Client: What is the target, and what design do we start from?

Consultant: The target is the manganese transport regulator from the Terrabacteria group, possibly just one domain of it. The binder is an 83-residue minibinder. All the structures and binding effects here come from computation rather than measurement.

Client: Here is the target: MTKSSEDYLEAIYELAGSENKPVRSVDIADKLGVSRPSVNNALNILKKEQMVVQEPYGAISLTCQGQLYGQSIYGRHMTLFNFLHLVLGVDPETAEEEACEIEHTVSEDTIRRWREFTDKQLAG

And here is the starting binder: SRRYVVKHFANFYRMEAKNFVDKAREADSRSDKEEQRRKLRKRKRFFEKVAKNEKVDKDIREASKELVKDLEEFEKEIEELLR

How does it sit?

Consultant: Binder helix 1 lies across a largely helical surface. Its V5, F9 and F12 rest on target F81, L86 and M78 respectively, while its Y13 and N19 hydrogen-bond to target N82 and Q71. From helix 2 and the following loop, binder F46, V50 and V56 gather around L122, near the end of the target chain. I'll compare each mutant with the working design, meaning the best so far.

Client: Does the R14E, E16F, K18S mutant bind less or more avidly than the start?

Consultant: Far less avidly, by prediction, with no reliable pose. In helix 1, binder R14 and K18 only graze target S18, but E16 forms a salt bridge with target R115. Phenylalanine cannot supply that charge, which may matter, though the edits aren't tested separately.

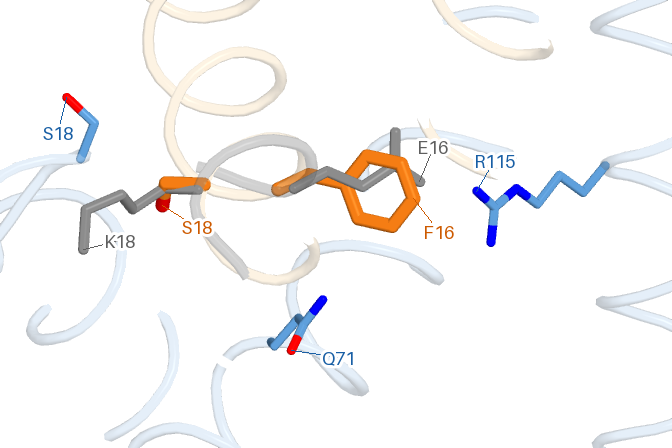
E16F and K18S are overlaid on the earlier pose near target S18, Q71 and R115, with old side chains gray, new ones orange and target residues blue. Each close-up shows one of several predicted models, with close polar atoms joined by dashes; only those that persist from model to model count as bonds in the text.

Client: Describe the binding consequence of R43Q, N53I and I60L.

Consultant: Decline, and a large predicted one, leaving no trustworthy placement. Binder R43 in helix 2 pairs with target D119, loop residue N53 hydrogen-bonds to the backbone of target Q121 and L122, and I60 in helix 3 touches target L86. Losing the charge and the amide plausibly loosens the hold on the target's last helix.

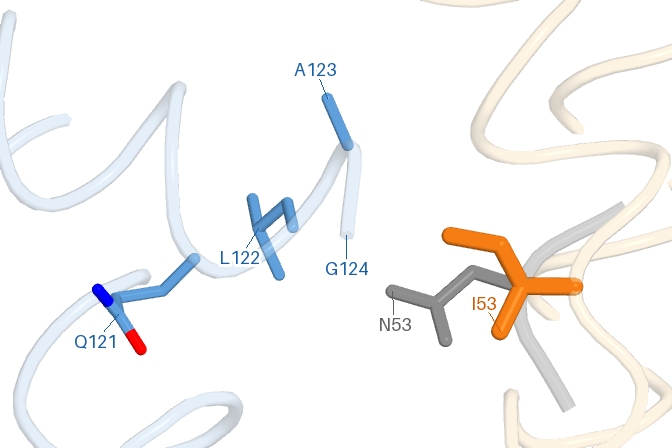
N53I is overlaid on the earlier pose beside target Q121, L122, A123 and G124.

Client: Which way do F9M and M15Y shift affinity?

Consultant: Downward; predicted affinity drops sharply, and no convincing complex forms. In helix 1, binder F9 lies against target L86, and M15 against target Y13, G17 and S18. One edit trades a rigid ring for a flexible chain and the other does the reverse, so either could spoil the fit.

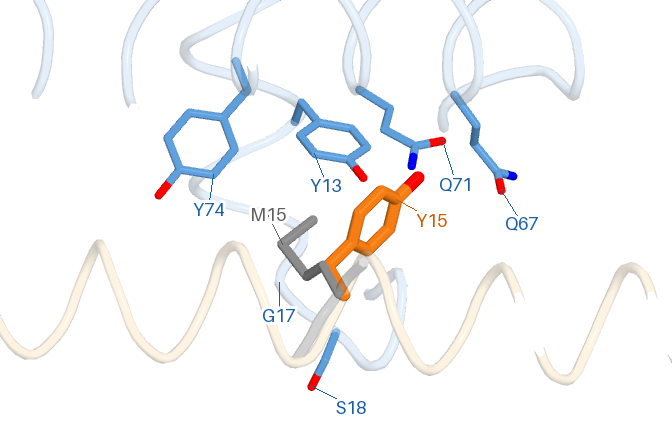
M15Y is overlaid on the earlier pose near target Y13, G17 and S18.

Client: Is binding less or more avid with Y4L, E16D and V50R?

Consultant: Much less avid in the model, with no dependable pose. In helix 1, binder Y4 only brushes target E96, and E16D shortens the acid reaching for target R115. V50R puts a long, charged side chain where helix 2 meets the hydrophobic target L122, a likely mismatch, though I can't isolate it.

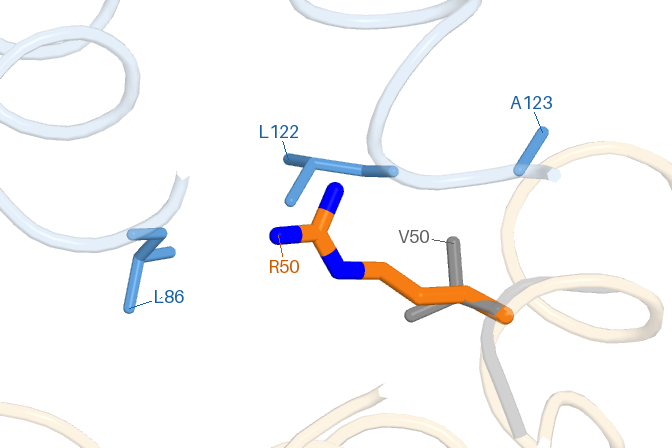
V50R is overlaid on the earlier pose near target L86, L122 and A123.

Client: A verdict on K49E with I60M?

Consultant: Decline, predicted to be steep, with the placement uncertain. Binder K49 in helix 2 rests on target A123, and I60 in helix 3 on target L86. The charge reversal or the loss of isoleucine's branched shape might be responsible, but the contacts don't settle it.

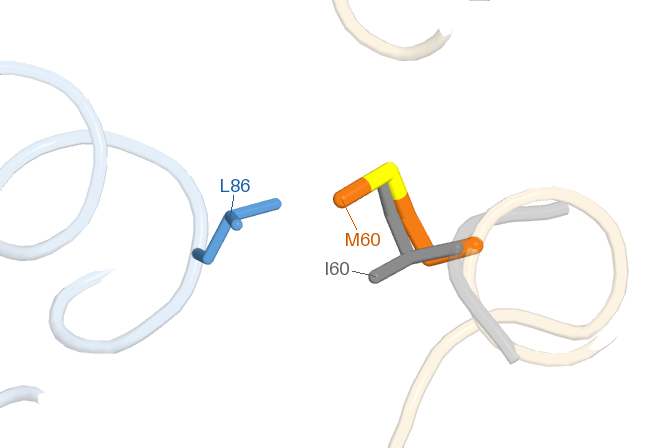
I60M is overlaid on the earlier pose beside target L86.

Client: In which direction do H8Q and V56L move affinity?

Consultant: Upward; affinity is predicted to rise. In helix 1, binder H8 hydrogen-bonds to target Y74 through the backbone, whereas Q8 settles against target M78. In the loop, L56 keeps valine's contact with target L122, and its longer reach may fill that space better. Both edits go into the working design.

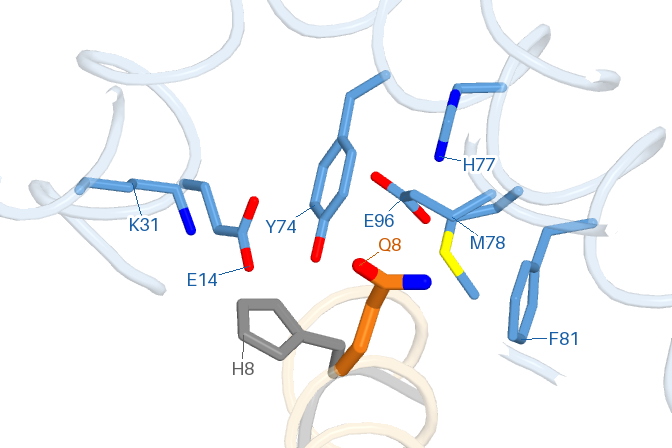
H8Q is shown near target Y74, H77, M78 and F81.

Client: Does R2Y, F9I, N53R bind less or more avidly than that new working design?

Consultant: Far less avidly, as computed, and without a credible pose. Binder R2, in the opening loop, has no steady contact to lose. F9I takes the ring away from target L86, and N53R replaces the compact amide that bonds to the target backbone at Q121 and L122. I suspect those two, since both positions also change in earlier mutants that fare badly.

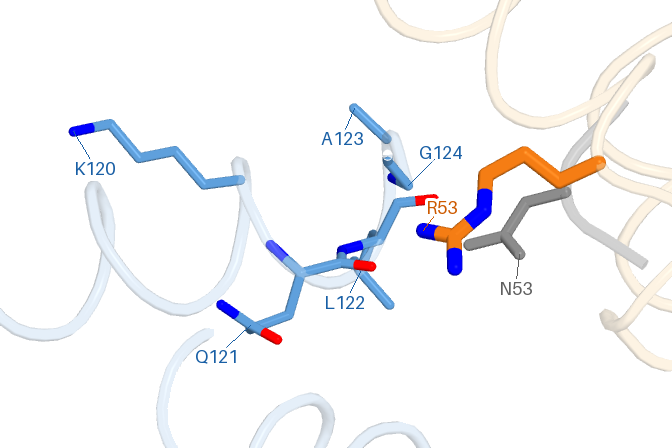
N53R is overlaid on the earlier pose near target Q121, L122 and A123.

Client: How would you sum up F9M, Y13K and N19M?

Consultant: A large predicted decline, with no reliable arrangement. In helix 1, binder F9 meets target L86, binder Y13 hydrogen-bonds to target N82, and binder N19 lies on target Q71. Replacing both aromatic rings with flexible chains may leave this face poorly shaped, though F9M never appears alone.

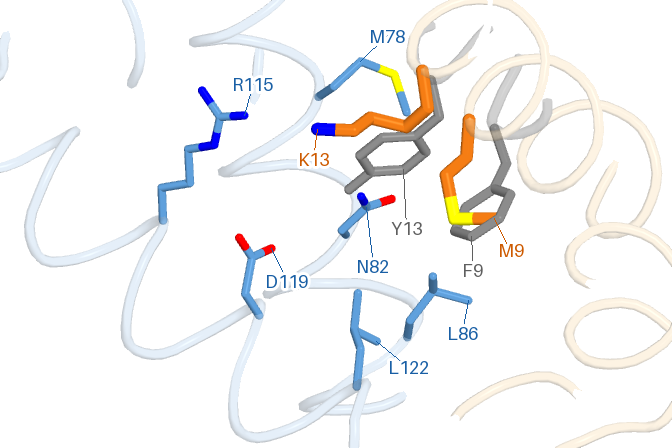
Y13K and F9M are overlaid on the earlier pose near target M78, N82 and L86.

Client: Where does affinity go with N11F and E16Q?

Consultant: Downward, a long way by prediction, and the pose is unresolved. In helix 1, binder N11 only skims target Y74, so phenylalanine adds bulk at the interface's edge. E16Q keeps roughly the same size but gives up the charge that pairs with target R115. Either could contribute.

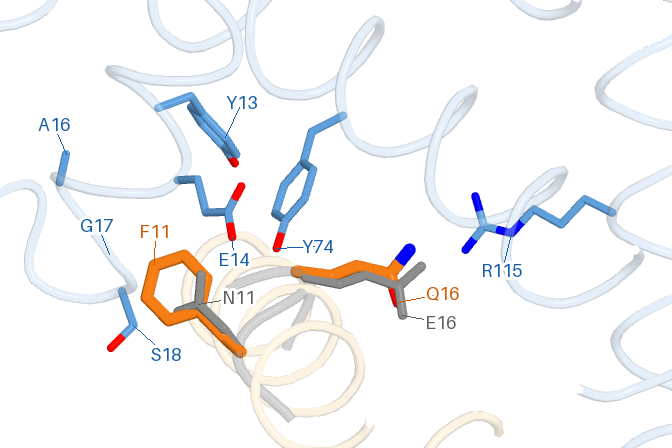
E16Q and N11F are overlaid on the earlier pose near target E14, Y74 and R115.

Client: Less or more avid with Q8K and L56V?

Consultant: Far less avid, the model says. In helix 1, binder K8 keeps glutamine's contact with target M78 and adds salt bridges to target E10, E14 and E96, while loop residue V56 meets target L86 instead of L122. The pose shifts. Binder R2 gains contacts, but F9 leaves target L86, and R43 and F46 leave target D119. The acidic patch may be drawing the binder out of position, so new salt bridges need not mean a better interface.

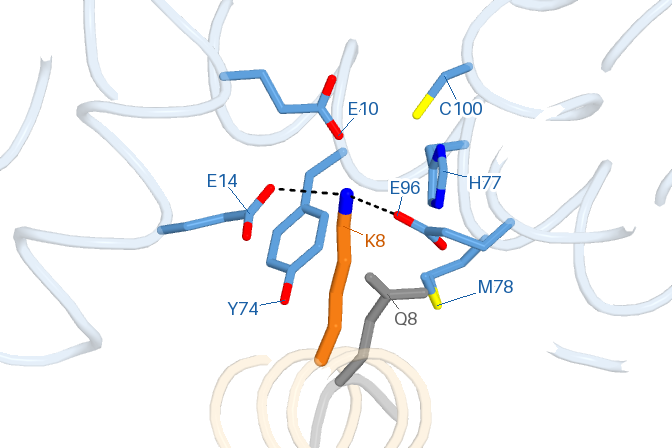
Q8K is shown near target E10, E14, Y74, M78 and E96.

Client: What is your verdict on Y4W with F12Y?

Consultant: Improvement, as predicted. In helix 1, binder Y4 hardly reaches target E14 and E96, whereas W4 spreads over target F81, P92, E93 and E96. Y12 keeps phenylalanine's seat on target Y74, G75 and M78. Binder V5 loses target P92, but R2 picks it up and forms a salt bridge with target E93. The broad indole ring seems the likelier cause, though both edits arrive together and both are kept.

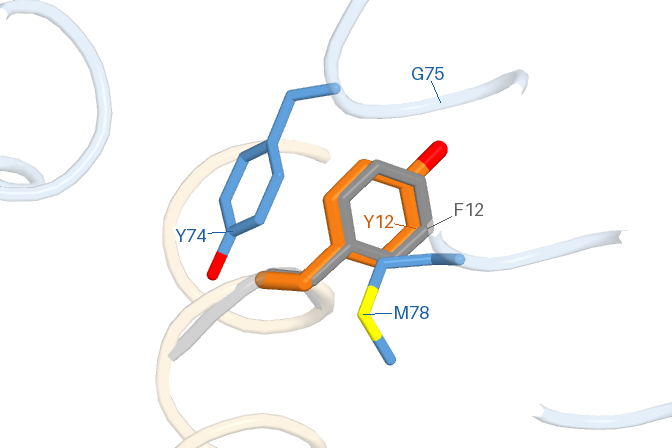
F12Y is shown against target Y74, G75 and M78.

Client: Which way does affinity move with M15Q, N19L and K23V?

Consultant: Upward, according to the prediction. All lie in helix 1. Binder Q15 keeps methionine's contacts with target Y13, G17 and S18 and adds hydrogen bonds to the backbone of target Y13 and G17, so an amide appears to suit this spot. L19 gives up asparagine's hydrogen bond to target Q71 but nestles against target Q67, L68 and Q71, while binder Y12 now bonds to Q71. V23 only grazes target L68. Binder W4 also gains a hydrogen bond to target E93, V5 reaches target H85, and R2 loses target P92. All three edits join the working design.

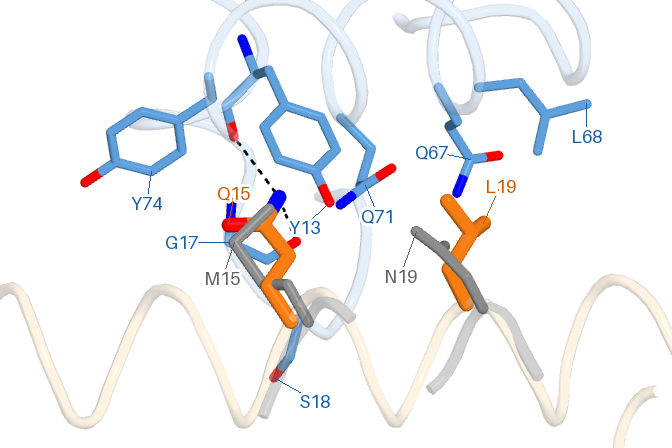
M15Q and N19L are shown near target Y13, G17, S18, Q67, L68 and Q71.

Client: Does R14P, R43K, L56M bind less or more avidly?

Consultant: It is expected to bind far less avidly. Binder R14 barely meets target S18 and E19, but proline in its place probably distorts helix 1. In helix 2, K43 fails to keep arginine's salt bridge with target D119, despite its like charge. Loop residue M56 touches target L86 as well as L122. Meanwhile binder R2 and W4 both lose target E93, and W4 moves toward target H85 and L86, suggesting that helix 1 is displaced.

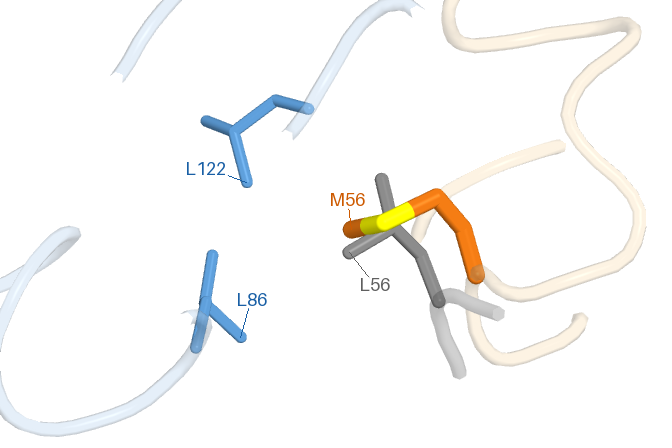
L56M is shown beside target L86 and L122.

Client: Give me a word for Q15L, K18R and K44R.

Consultant: Decline, in the model. In helix 1, binder L15 still rests on target Y13, G17 and S18 and adds target Y74, but it cannot make glutamine's hydrogen bonds. R18 touches target S18 as lysine does, and position 44 in helix 2 has no steady contact either way. Binder V5 also loses target H85. The missing hydrogen bonds are the most plausible explanation.

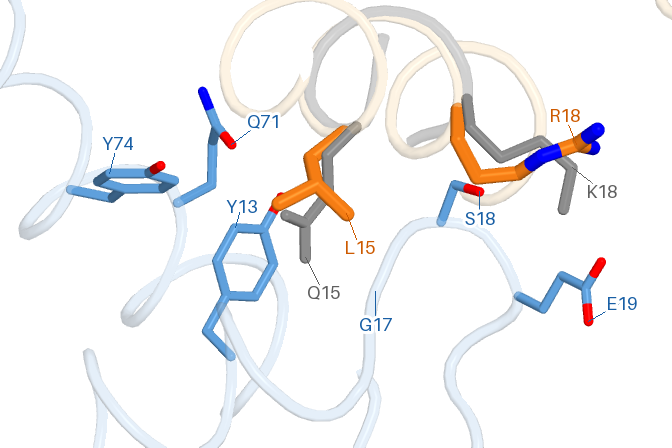
Q15L and K18R are shown near target Y13, G17, S18 and Y74.

Client: In what direction do W4Y, Q8R and K18E take affinity?

Consultant: Downward; computed affinity drops. In helix 1, binder Y4 abandons tryptophan's patch around target F81, P92 and E93, and only brushes target E14 and K31. R8 keeps target M78, adds target Y74 and pairs with target E96, while E18 still touches target S18. Binder R2 loses its salt bridge and V5 loses target H85. The new charge pair apparently cannot make up for those losses.

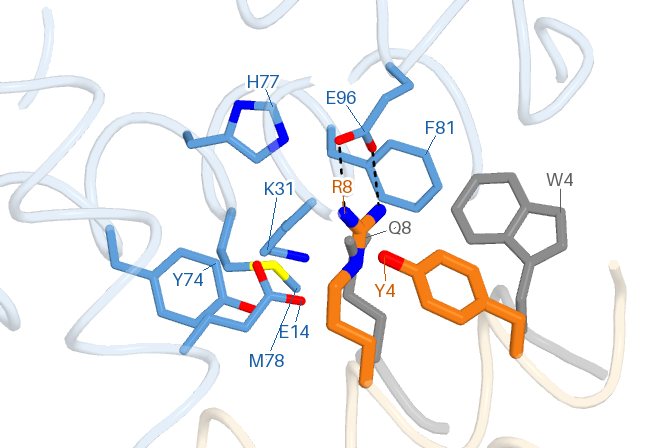
Q8R and W4Y are shown near target E14, K31, Y74, M78, F81 and E96.

Client: Less or more avid with R2N, Y12L and Q15M?

Consultant: Far less avid, by prediction. In the opening loop, binder N2 lacks arginine's salt bridge to target E93 and barely reaches target P92. In helix 1, L12 keeps target Y74 and M78 but loses G75 and the hydrogen bond to Q71. M15 keeps glutamine's packing without its backbone bonds. Binder Q8 gains a bond to target Y74, but W4 slips off target P92 and E93. The losses probably add up along the helix.

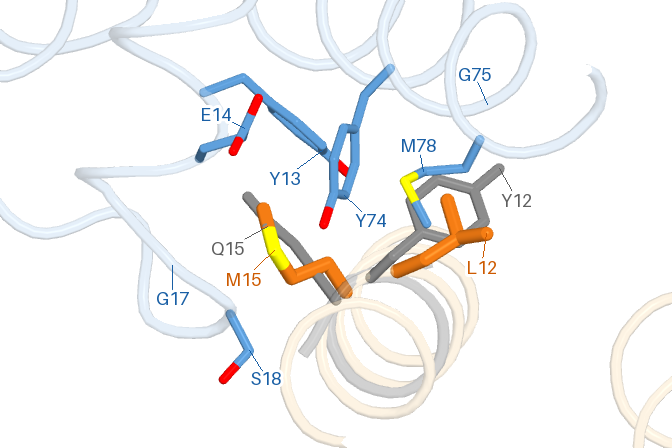
Q15M and Y12L are shown near target Y13, G17, S18, Y74, G75 and M78.

Client: Which design comes out best overall?

Consultant: The one carrying Y4W, H8Q, F12Y, M15Q, N19L, K23V and V56L. It is predicted to bind far better than the start, with a confidently modelled interface.

Its sequence is: SRRWVVKQFANYYRQEAKLFVDVAREADSRSDKEEQRRKLRKRKRFFEKVAKNEKLDKDIREASKELVKDLEEFEKEIEELLR

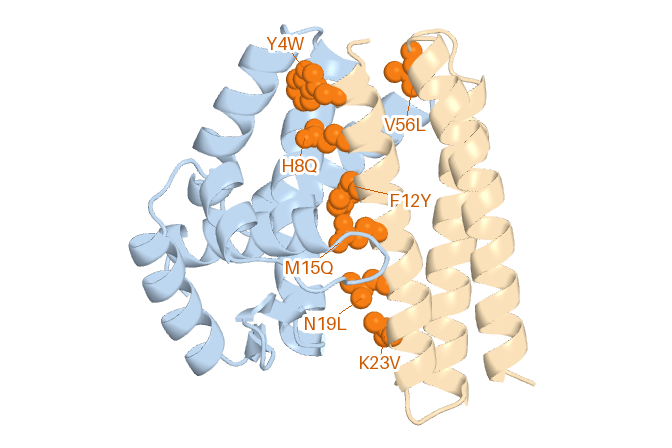
The whole final complex is shown with the target pale blue, the binder pale orange and the side chains that differ from the start as orange spheres.

Client: So what does this target want from a binder?

Consultant: The predictions favor a helix 1 face that mixes aromatic rings with well-placed hydrogen bonds. That means a broad ring at binder position 4 over target F81 and P92, phenylalanine at 9 on target L86, and tyrosines at 12 and 13 bonding to target Q71 and N82. They also favor neutral glutamine at 8 on target M78, glutamine at 15 for the backbone of target Y13 and G17, and leucine at 19 by target L68.

Around target L122, they favor hydrophobic binder F46, V50 and L56, with N53 holding the target backbone and I60 on neighboring target L86. Binder R2 and R43 supply charge pairs with target E93 and D119.

They argue against proline within helix 1, a positive charge at binder position 8 or 50, and replacing F9 or N53. Changes to binder E16 also accompany poor predictions, although its salt bridge is not among the final contacts. Every mutant combines edits, so each single-position preference remains an inference.